# Antibody Fv designs against a bacterial GIY-YIG nuclease family protein

Target sequence: MSTQVKIGDRTFSCVKLSEANFKDIAAVYVILCVEKGGSWTVLDVGQSGEVGTRINSHDRQSCWESNCTNKNIWVCVYPMPSSQYSKDDRTQFESFLRKKYNPPCGER

Starting Fv, numbered sequentially along each chain: VH: EVQLVESGGGLVQPGGSLRLSCATSGYTYRLNSMHWVRQAPGKGLEWVASIDLVYGEINYNQRFKGRFTISLDKSKRTAYLQMNSLRAEDTAVYYCASNAKDGLDYWGQGTLVTVSS VL: DIQMTQSPSSLSASVGDRVTITCRASQSVIKFGENFLHWYQQKPGKAPKVLISYASSLQSGVPSRFSGSGSGTDFTLTISSLQPEDFATYYCQHFGISTYTFGQGTKVEIK

Folding the sequences together gives this model.
Amino acid sequence: MSTQVKIGDRTFSCVKLSEANFKDIAAVYVILCVEKGGSWTVLDVGQSGEVGTRINSHDRQSCWESNCTNKNIWVCVYPMPSSQYSKDDRTQFESFLRKKYNPPCGER
Amino acid sequence: EVQLVESGGGLVQPGGSLRLSCATSGYTYRLNSMHWVRQAPGKGLEWVASIDLVYGEINYNQRFKGRFTISLDKSKRTAYLQMNSLRAEDTAVYYCASNAKDGLDYWGQGTLVTVSS
Amino acid sequence: DIQMTQSPSSLSASVGDRVTITCRASQSVIKFGENFLHWYQQKPGKAPKVLISYASSLQSGVPSRFSGSGSGTDFTLTISSLQPEDFATYYCQHFGISTYTFGQGTKVEIK
């Protein structure tokens, strides 16, 4: 079940990590730890030309889980299709979000 | 045992300004946000503004756009509501409240603002 | 912005009566798989307090005669056997991510 969340003044579509089934589209993604009250913290930010494949990777999931003790992890996606955005545009937006939220997981 | 104490209410003329304060005390492991909620005499509760305590995100009830400003001084553990261009219909008790787990878990006792000539 | 409409605006009932208060949201209040709707009780001269969180979770210390039900847009607060201390005004609230709208309130008076 998806939820719309405003992150960095843009609307992201979010689903629980265990229920994620994104198409491989070009996008920026944000990984949230969600508390019962609906407040959230940012665990990670990334970008990919194939976001579905990227999210199914296990590389960073152990970091997400160790930084979210309640294990309520959500994946948020903001599509940036190549017909409208370059990889540089995605990278700039990713960088902006990393500076704003200072996530504990992920490297550039 | 979180305590919230509002101050700064009083009588002000239309068009005037007033700054309300909400001091917090006690152990506050996980306050997620601070809110201002008002209640005009004999009327219902009206949410005014909030500030998120993790990232500092601010949200306003659109009815007060441009007239009211919420802010936070973390060093004093105090939230503020700056109210400008006050009108008679802004006369109300102003509560501060905070979210920890289940809605607005903690409330102050309120401070009265009266806008009258 | 989401709008919250309570019904009735006021009611008068006797001790022991079953009381039902409804709350309708203009949009679904479901976020992150939960109903972000809370019920508050406010007695005269006092700050409000949370009675029921997430549509149906009774807060600690709240009598079991209070219950909440509903999902999405339509919600109900029920008092199964009204007591004299239940004279108060009741509010629903959408506790959203960027807006936190209250219903207009329901005043419950004891006959």

All structures and binding effects described here are computed predictions, not measurements.

## Design 1: VH R30->L, E57->R and N59->D

The starting Fv is the first template, and its placement on the target is too uncertain to assign contacts. VH R30->L removes a charge from CDR-H1, while E57->R and N59->D rearrange charge in CDR-H2. The combination is predicted to impair binding. No reliable pose emerges to explain why.

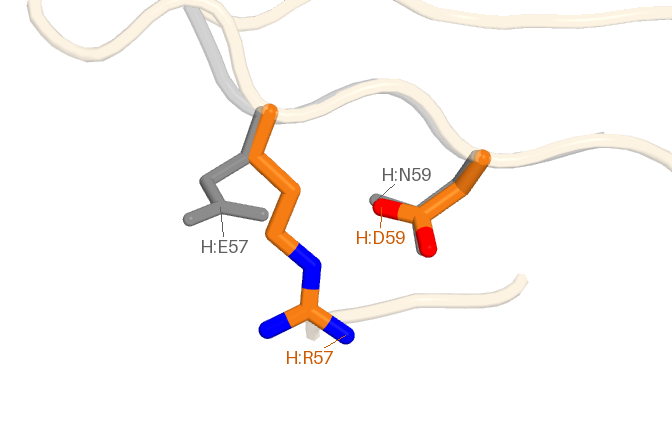
VH E57->R and N59->D, with the template laid onto the new pose, show old side chains in gray and new in orange, with no target residues (blue elsewhere) close enough to draw. Only one of the repeated predictions is pictured each time, with dashes for its possible hydrogen bonds; the text follows the consensus of the predictions, so the two can differ.

## Design 2: VL K31->T and F32->E

In CDR-L1, VL K31->T removes a positive charge and F32->E trades a ring for an acid. Together they are predicted to be damaging. The pose remains unsettled, and their effects cannot be separated.

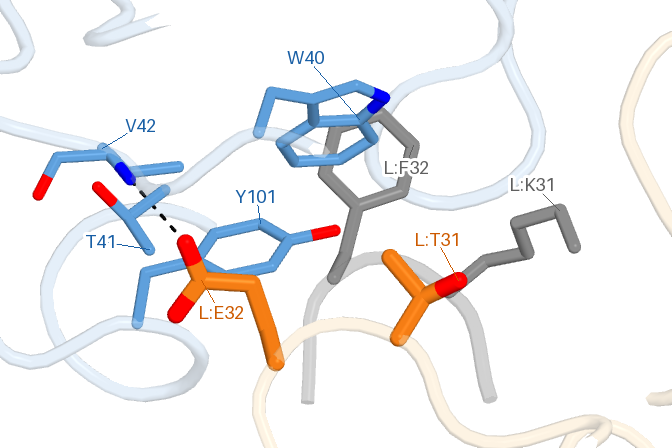
VL K31->T and F32->E appear near target W40, T41, V42 and Y101, with the template laid onto the new pose.

## Design 3: VH E57->D

VH E57->D shortens a CDR-H2 side chain while keeping its charge. This is predicted to impair binding, with no dependable contacts to suggest a cause.

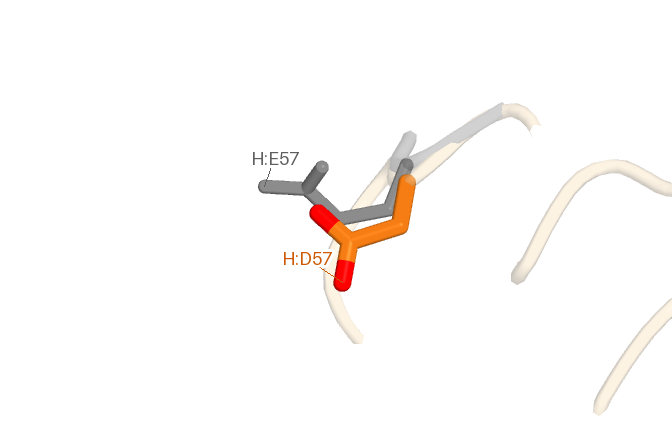
VH E57->D is shown with the template laid onto the new pose and no target residue within drawing range.

## Design 4: VH N32->R and Y55->W, VL F32->Y

Side chains grow in three loops: VH N32->R in CDR-H1, VH Y55->W in CDR-H2 and VL F32->Y in CDR-L1. The predicted effect is damaging, and the Fv still has no well-defined placement.

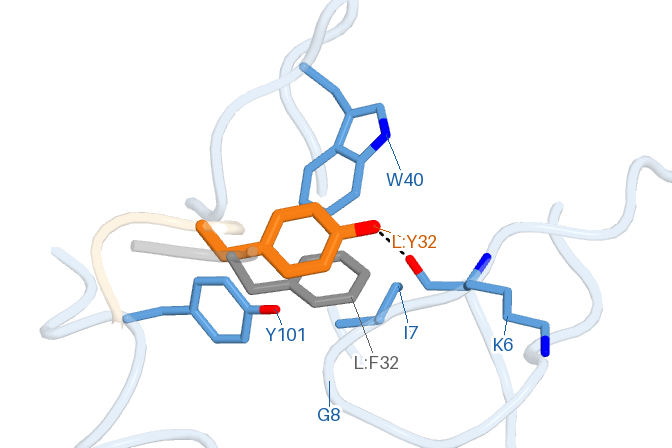
VL F32->Y appears near target K6, I7, G8, W40 and Y101, with the template laid onto the new pose.

## Design 5: VL F32->Y

Alone, VL F32->Y adds just a hydroxyl to the CDR-L1 ring. It too is predicted to impair binding, for reasons the uncertain pose leaves open.

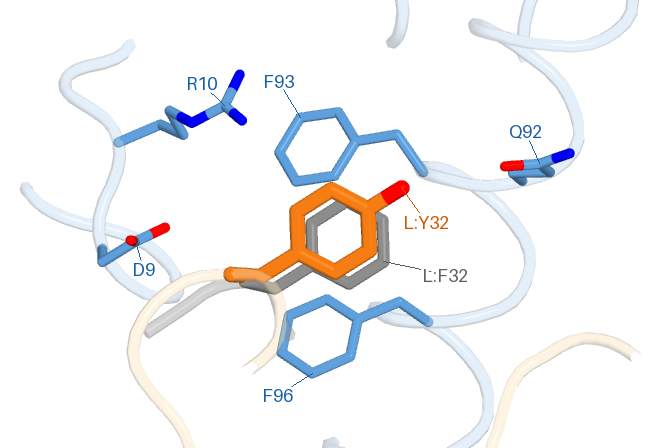
VL F32->Y appears near target D9, R10, Q92, F93 and F96, with the template laid onto the new pose.

## Design 6: VL I30->F and K31->P

VL I30->F adds an aromatic ring to CDR-L1, and K31->P constrains its backbone. The pair is predicted to be damaging. There is again no reliable interface to interpret, and the starting Fv remains the template.

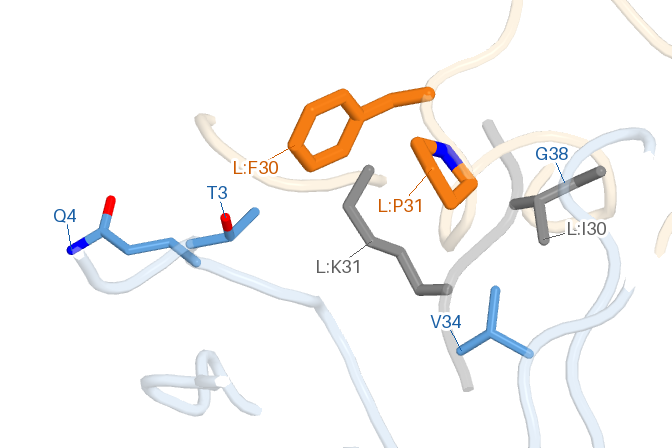
VL I30->F and K31->P appear near target T3, Q4, V34 and G38, with the template laid onto the new pose.

## Design 7: VH N32->K

VH N32->K replaces a short, neutral CDR-H1 amide with a long, positive side chain. It is predicted to improve binding greatly, and this design becomes the template.

The Fv now adopts a credible pose, with VH K32 resting against target S39. Attraction to the nearby target E35 may help fix the orientation.

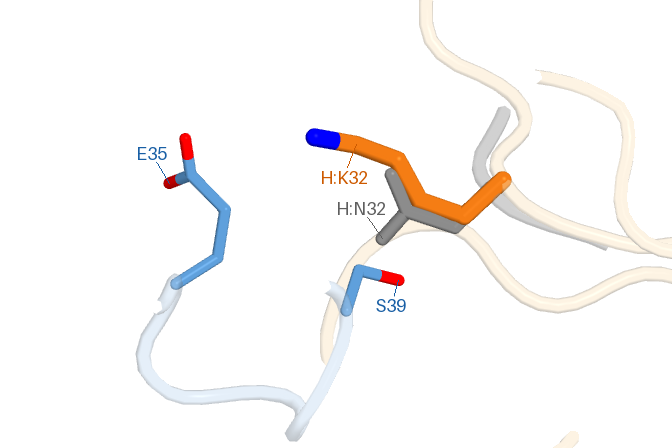
VH N32->K is shown beside target E35 and S39.

## Design 8: VH V54->K, VL G33->D

VH V54->K lengthens a CDR-H2 residue that only grazes target T41. VL G33->D adds a side chain where CDR-L1 brushes target W74. The pair is predicted to be advantageous, and both substitutions enter the template.

VH K54 now lies against target T41 and VL D33 against target W74, while VH N59 gains a hydrogen bond to target K6. Fuller contact with these strands may outweigh repulsion between VL D33 and the nearby target E19, though neither substitution can be credited alone.

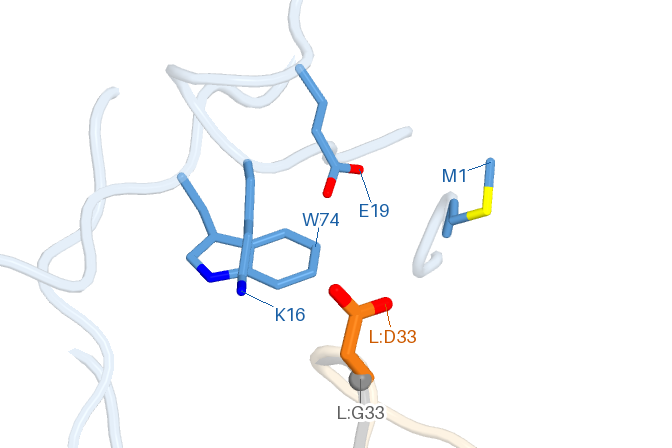
VL G33->D is shown with target M1, K16, E19 and W74.

## Design 9: VL F32->S

VL F32->S puts a small polar group in place of a ring that contacts target T3, V5, L32, V34, G38, W40 and W74. The backbone of VL F32 also hydrogen-bonds to target T3. Binding is predicted to be severely impaired, and the pose becomes uncertain. The ring probably anchors the Fv in this largely hydrophobic patch, which serine cannot fill.

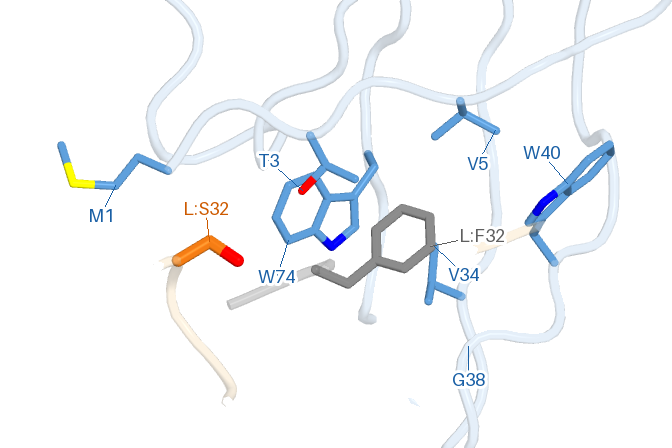
VL F32->S is laid onto the template's pose among target T3, V5, V34, W40 and W74.

## Design 10: VL F32->M

VL F32->M offers the same patch a flexible, nonpolar side chain. This is predicted to be highly damaging, again leaving no reliable pose. Hydrophobicity alone seems insufficient, and a flat, rigid ring may fit better among the target's valines and tryptophans.

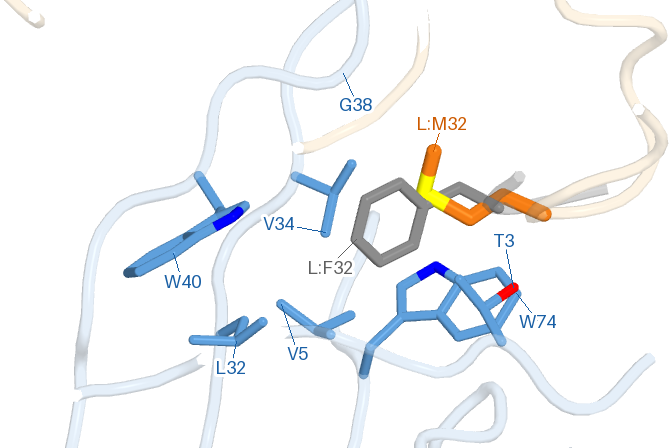
VL F32->M is laid onto the template's pose among target V5, L32, V34, W40 and W74.

## Design 11: VH K32->R, VL F32->Y and F36->L

VH K32->R changes a lysine that, in this template, touches target S39 and forms a salt bridge with target E35. VL F32->Y adds a hydroxyl at the hydrophobic patch, and VL F36->L removes a CDR-L1 ring lying on target G37 and G38. The set is predicted to impair binding and is not kept.

VH R32 retains both contacts and adds a hydrogen bond to the target K36 backbone. VL E34 also gains a salt bridge to target K36 and a hydrogen bond to the target G37 backbone. However, VL Y32 loses target L32 and W40, and VL L36 loses target G38. The lost packing plausibly costs more than the polar contacts return.

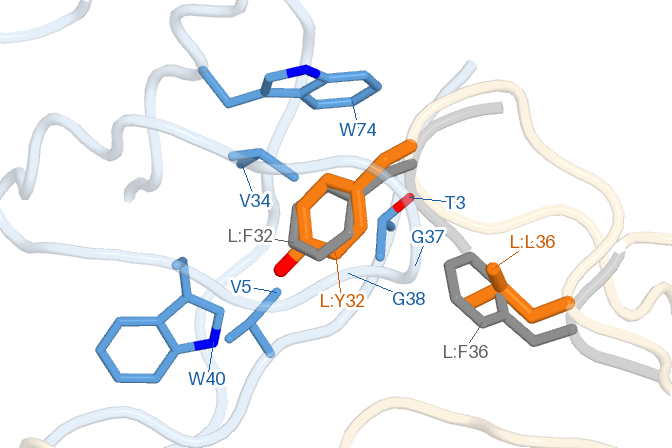
VL F32->Y and F36->L are shown with target V5, V34, G37, G38, W40 and W74.

## Design 12: VH Y55->F

VH Y55->F removes the hydroxyl from a CDR-H2 tyrosine that contacts target W40, T41 and Y101 and hydrogen-bonds to the target V42 backbone. The substitution is predicted to be highly damaging.

VH F55 touches only target Y101. Elsewhere, VH N59 loses its bond to target K6 and VL I97 loses contact with target V5. The hydroxyl probably pins the ring to the target strand, helping to align the wider interface.

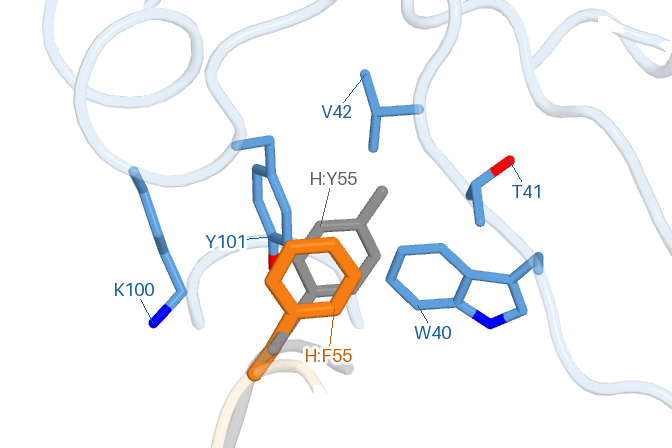
VH Y55->F is shown with target W40, T41, V42, K100 and Y101.

## Design 13: VH E57->D, VL F36->Y and F95->Y

VH E57->D shortens an acid that forms a salt bridge with target K100 and a hydrogen bond with target Y101. VL F36->Y adds a hydroxyl beside target G37 and G38, and VL F95->Y adds one at a CDR-L3 position without consistent target contact. Together they are predicted to improve binding, and all three are carried forward.

VH D57 keeps both interactions with the helix and also nestles against target Y101. VL Y36 retains its packing and hydrogen-bonds to the target G38 backbone, while VL Y95 just reaches target G37. Glycines leave the backbone accessible, which may suit tyrosine. The credit cannot be divided, and the setback with VH E57->D alone in design 3 suggests that it either depends on context or is offset by its partners.

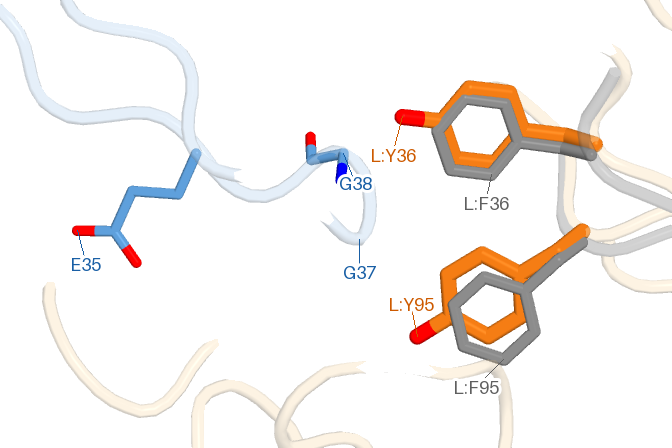
VL F36->Y and F95->Y are shown beside target E35, G37 and G38.

## Design 14: VH Y55->F, VL I97->V

VH Y55->F alters the tyrosine bonded to the target V42 backbone, while VL I97->V trims a CDR-L3 residue touching target Q4, V5 and K6. The pair is predicted to impair binding sharply.

VH F55 keeps only target Y101, VL V97 keeps only target K6, and VH K54 leaves target T41. A new hydrogen bond from VH K32 to target S39 apparently cannot compensate. Given design 12, the missing hydroxyl could explain the result, leaving the valine's effect unclear.

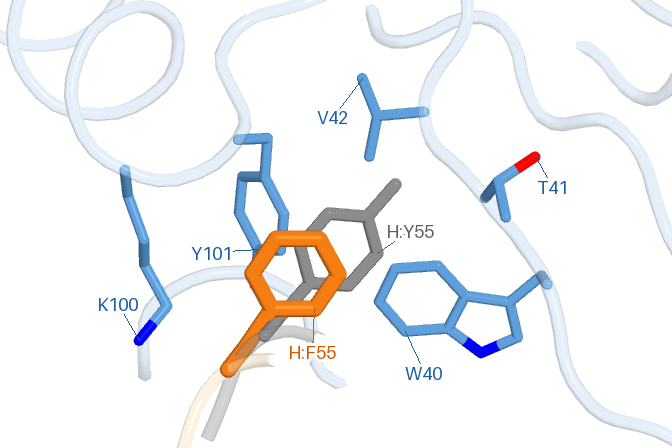
VH Y55->F appears beside target W40, T41, V42, K100 and Y101.

## Design 15: VL K31->N

VL K31->N replaces a CDR-L1 lysine resting on target T3 with a shorter, neutral amide. It is predicted to be advantageous and joins the template.

VL N31 still touches target T3, and VL I97 exchanges contact with target Q4 for target T3. These small shifts do not clearly explain the gain.

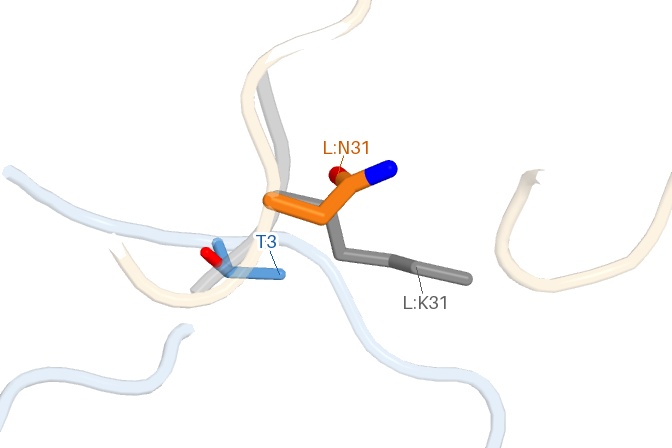
VL K31->N is shown beside target T3.

## Design 16: VH Y55->I

VH Y55->I puts a branched aliphatic group where tyrosine contacts target W40, T41, V42 and Y101. The predicted effect is severely damaging.

VH I55 retains target W40 and Y101 but lacks the backbone hydrogen bond. VH K32 loses target E35 and S39, and VH D57 loses its hydrogen bond to target Y101. New bonds from VH K32 and VL Y54 to the backbone of target K36 and G37, respectively, suggest that the Fv shifts without the tyrosine to hold it.

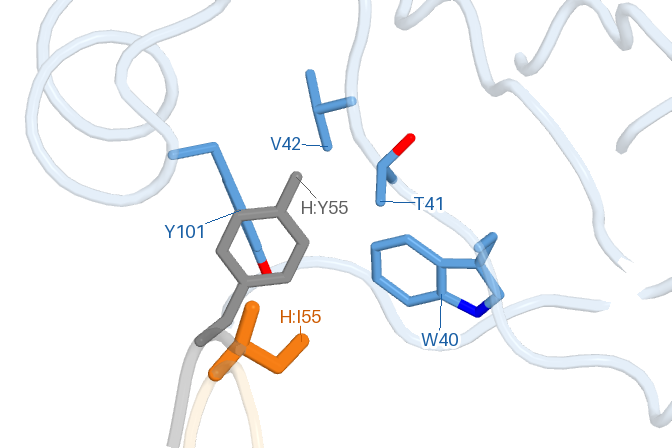
VH Y55->I is shown with target W40, T41, V42 and Y101.

## Design 17: VL F32->N

VL F32->N introduces an amide where the ring meets target T3, V5, V34, W40 and W74. It is predicted to impair binding greatly, and the pose is no longer dependable. Like serine and methionine, asparagine probably cannot reproduce the ring's broad packing.

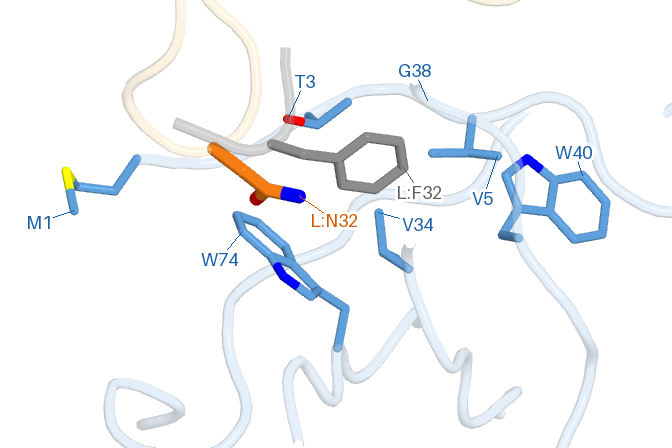
VL F32->N is laid onto the template's pose among target T3, V5, V34, W40 and W74.

## The final design

Design 15 is the best overall, with a confidently modelled interface and far better predicted binding than the starting Fv. It carries VH N32->K, V54->K and E57->D, together with VL K31->N, G33->D, F36->Y and F95->Y.

Final sequences: VH: EVQLVESGGGLVQPGGSLRLSCATSGYTYRLKSMHWVRQAPGKGLEWVASIDLKYGDINYNQRFKGRFTISLDKSKRTAYLQMNSLRAEDTAVYYCASNAKDGLDYWGQGTLVTVSS VL: DIQMTQSPSSLSASVGDRVTITCRASQSVINFDENYLHWYQQKPGKAPKVLISYASSLQSGVPSRFSGSGSGTDFTLTISSLQPEDFATYYCQHYGISTYTFGQGTKVEIK

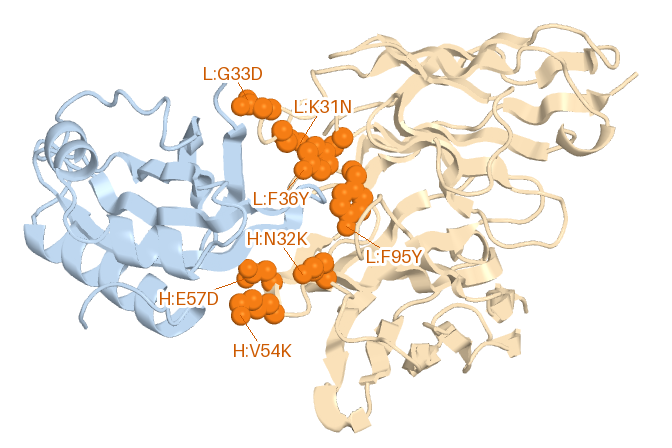
The final complex shows the target in pale blue, the Fv in pale orange and the side chains that differ from the start as orange spheres.

## What this target wants from a binder

The predictions favor two aromatic anchors: phenylalanine at VL 32 against target V5, V34, W40 and W74, and tyrosine at VH 55, with its hydroxyl reaching the target V42 backbone. They also favor lysine at VH 32, beside target E35 and S39, where one substitution first yields a defined pose.

Around this core, asparagine is preferred to lysine at VL 31. Other supporting residues are favored only as parts of groups: VH K54 on target T41, VL D33 on target W74, VH D57 at target K100 and Y101, and VL Y36 along the target K36 to G38 loop.

The predictions argue most strongly against removing the ring at VL 32 or the hydroxyl at VH 55. Tyrosine at VL 32 also appears only in designs that fare worse, and extra polar contacts elsewhere do not make up for a disturbed anchor in any design tried.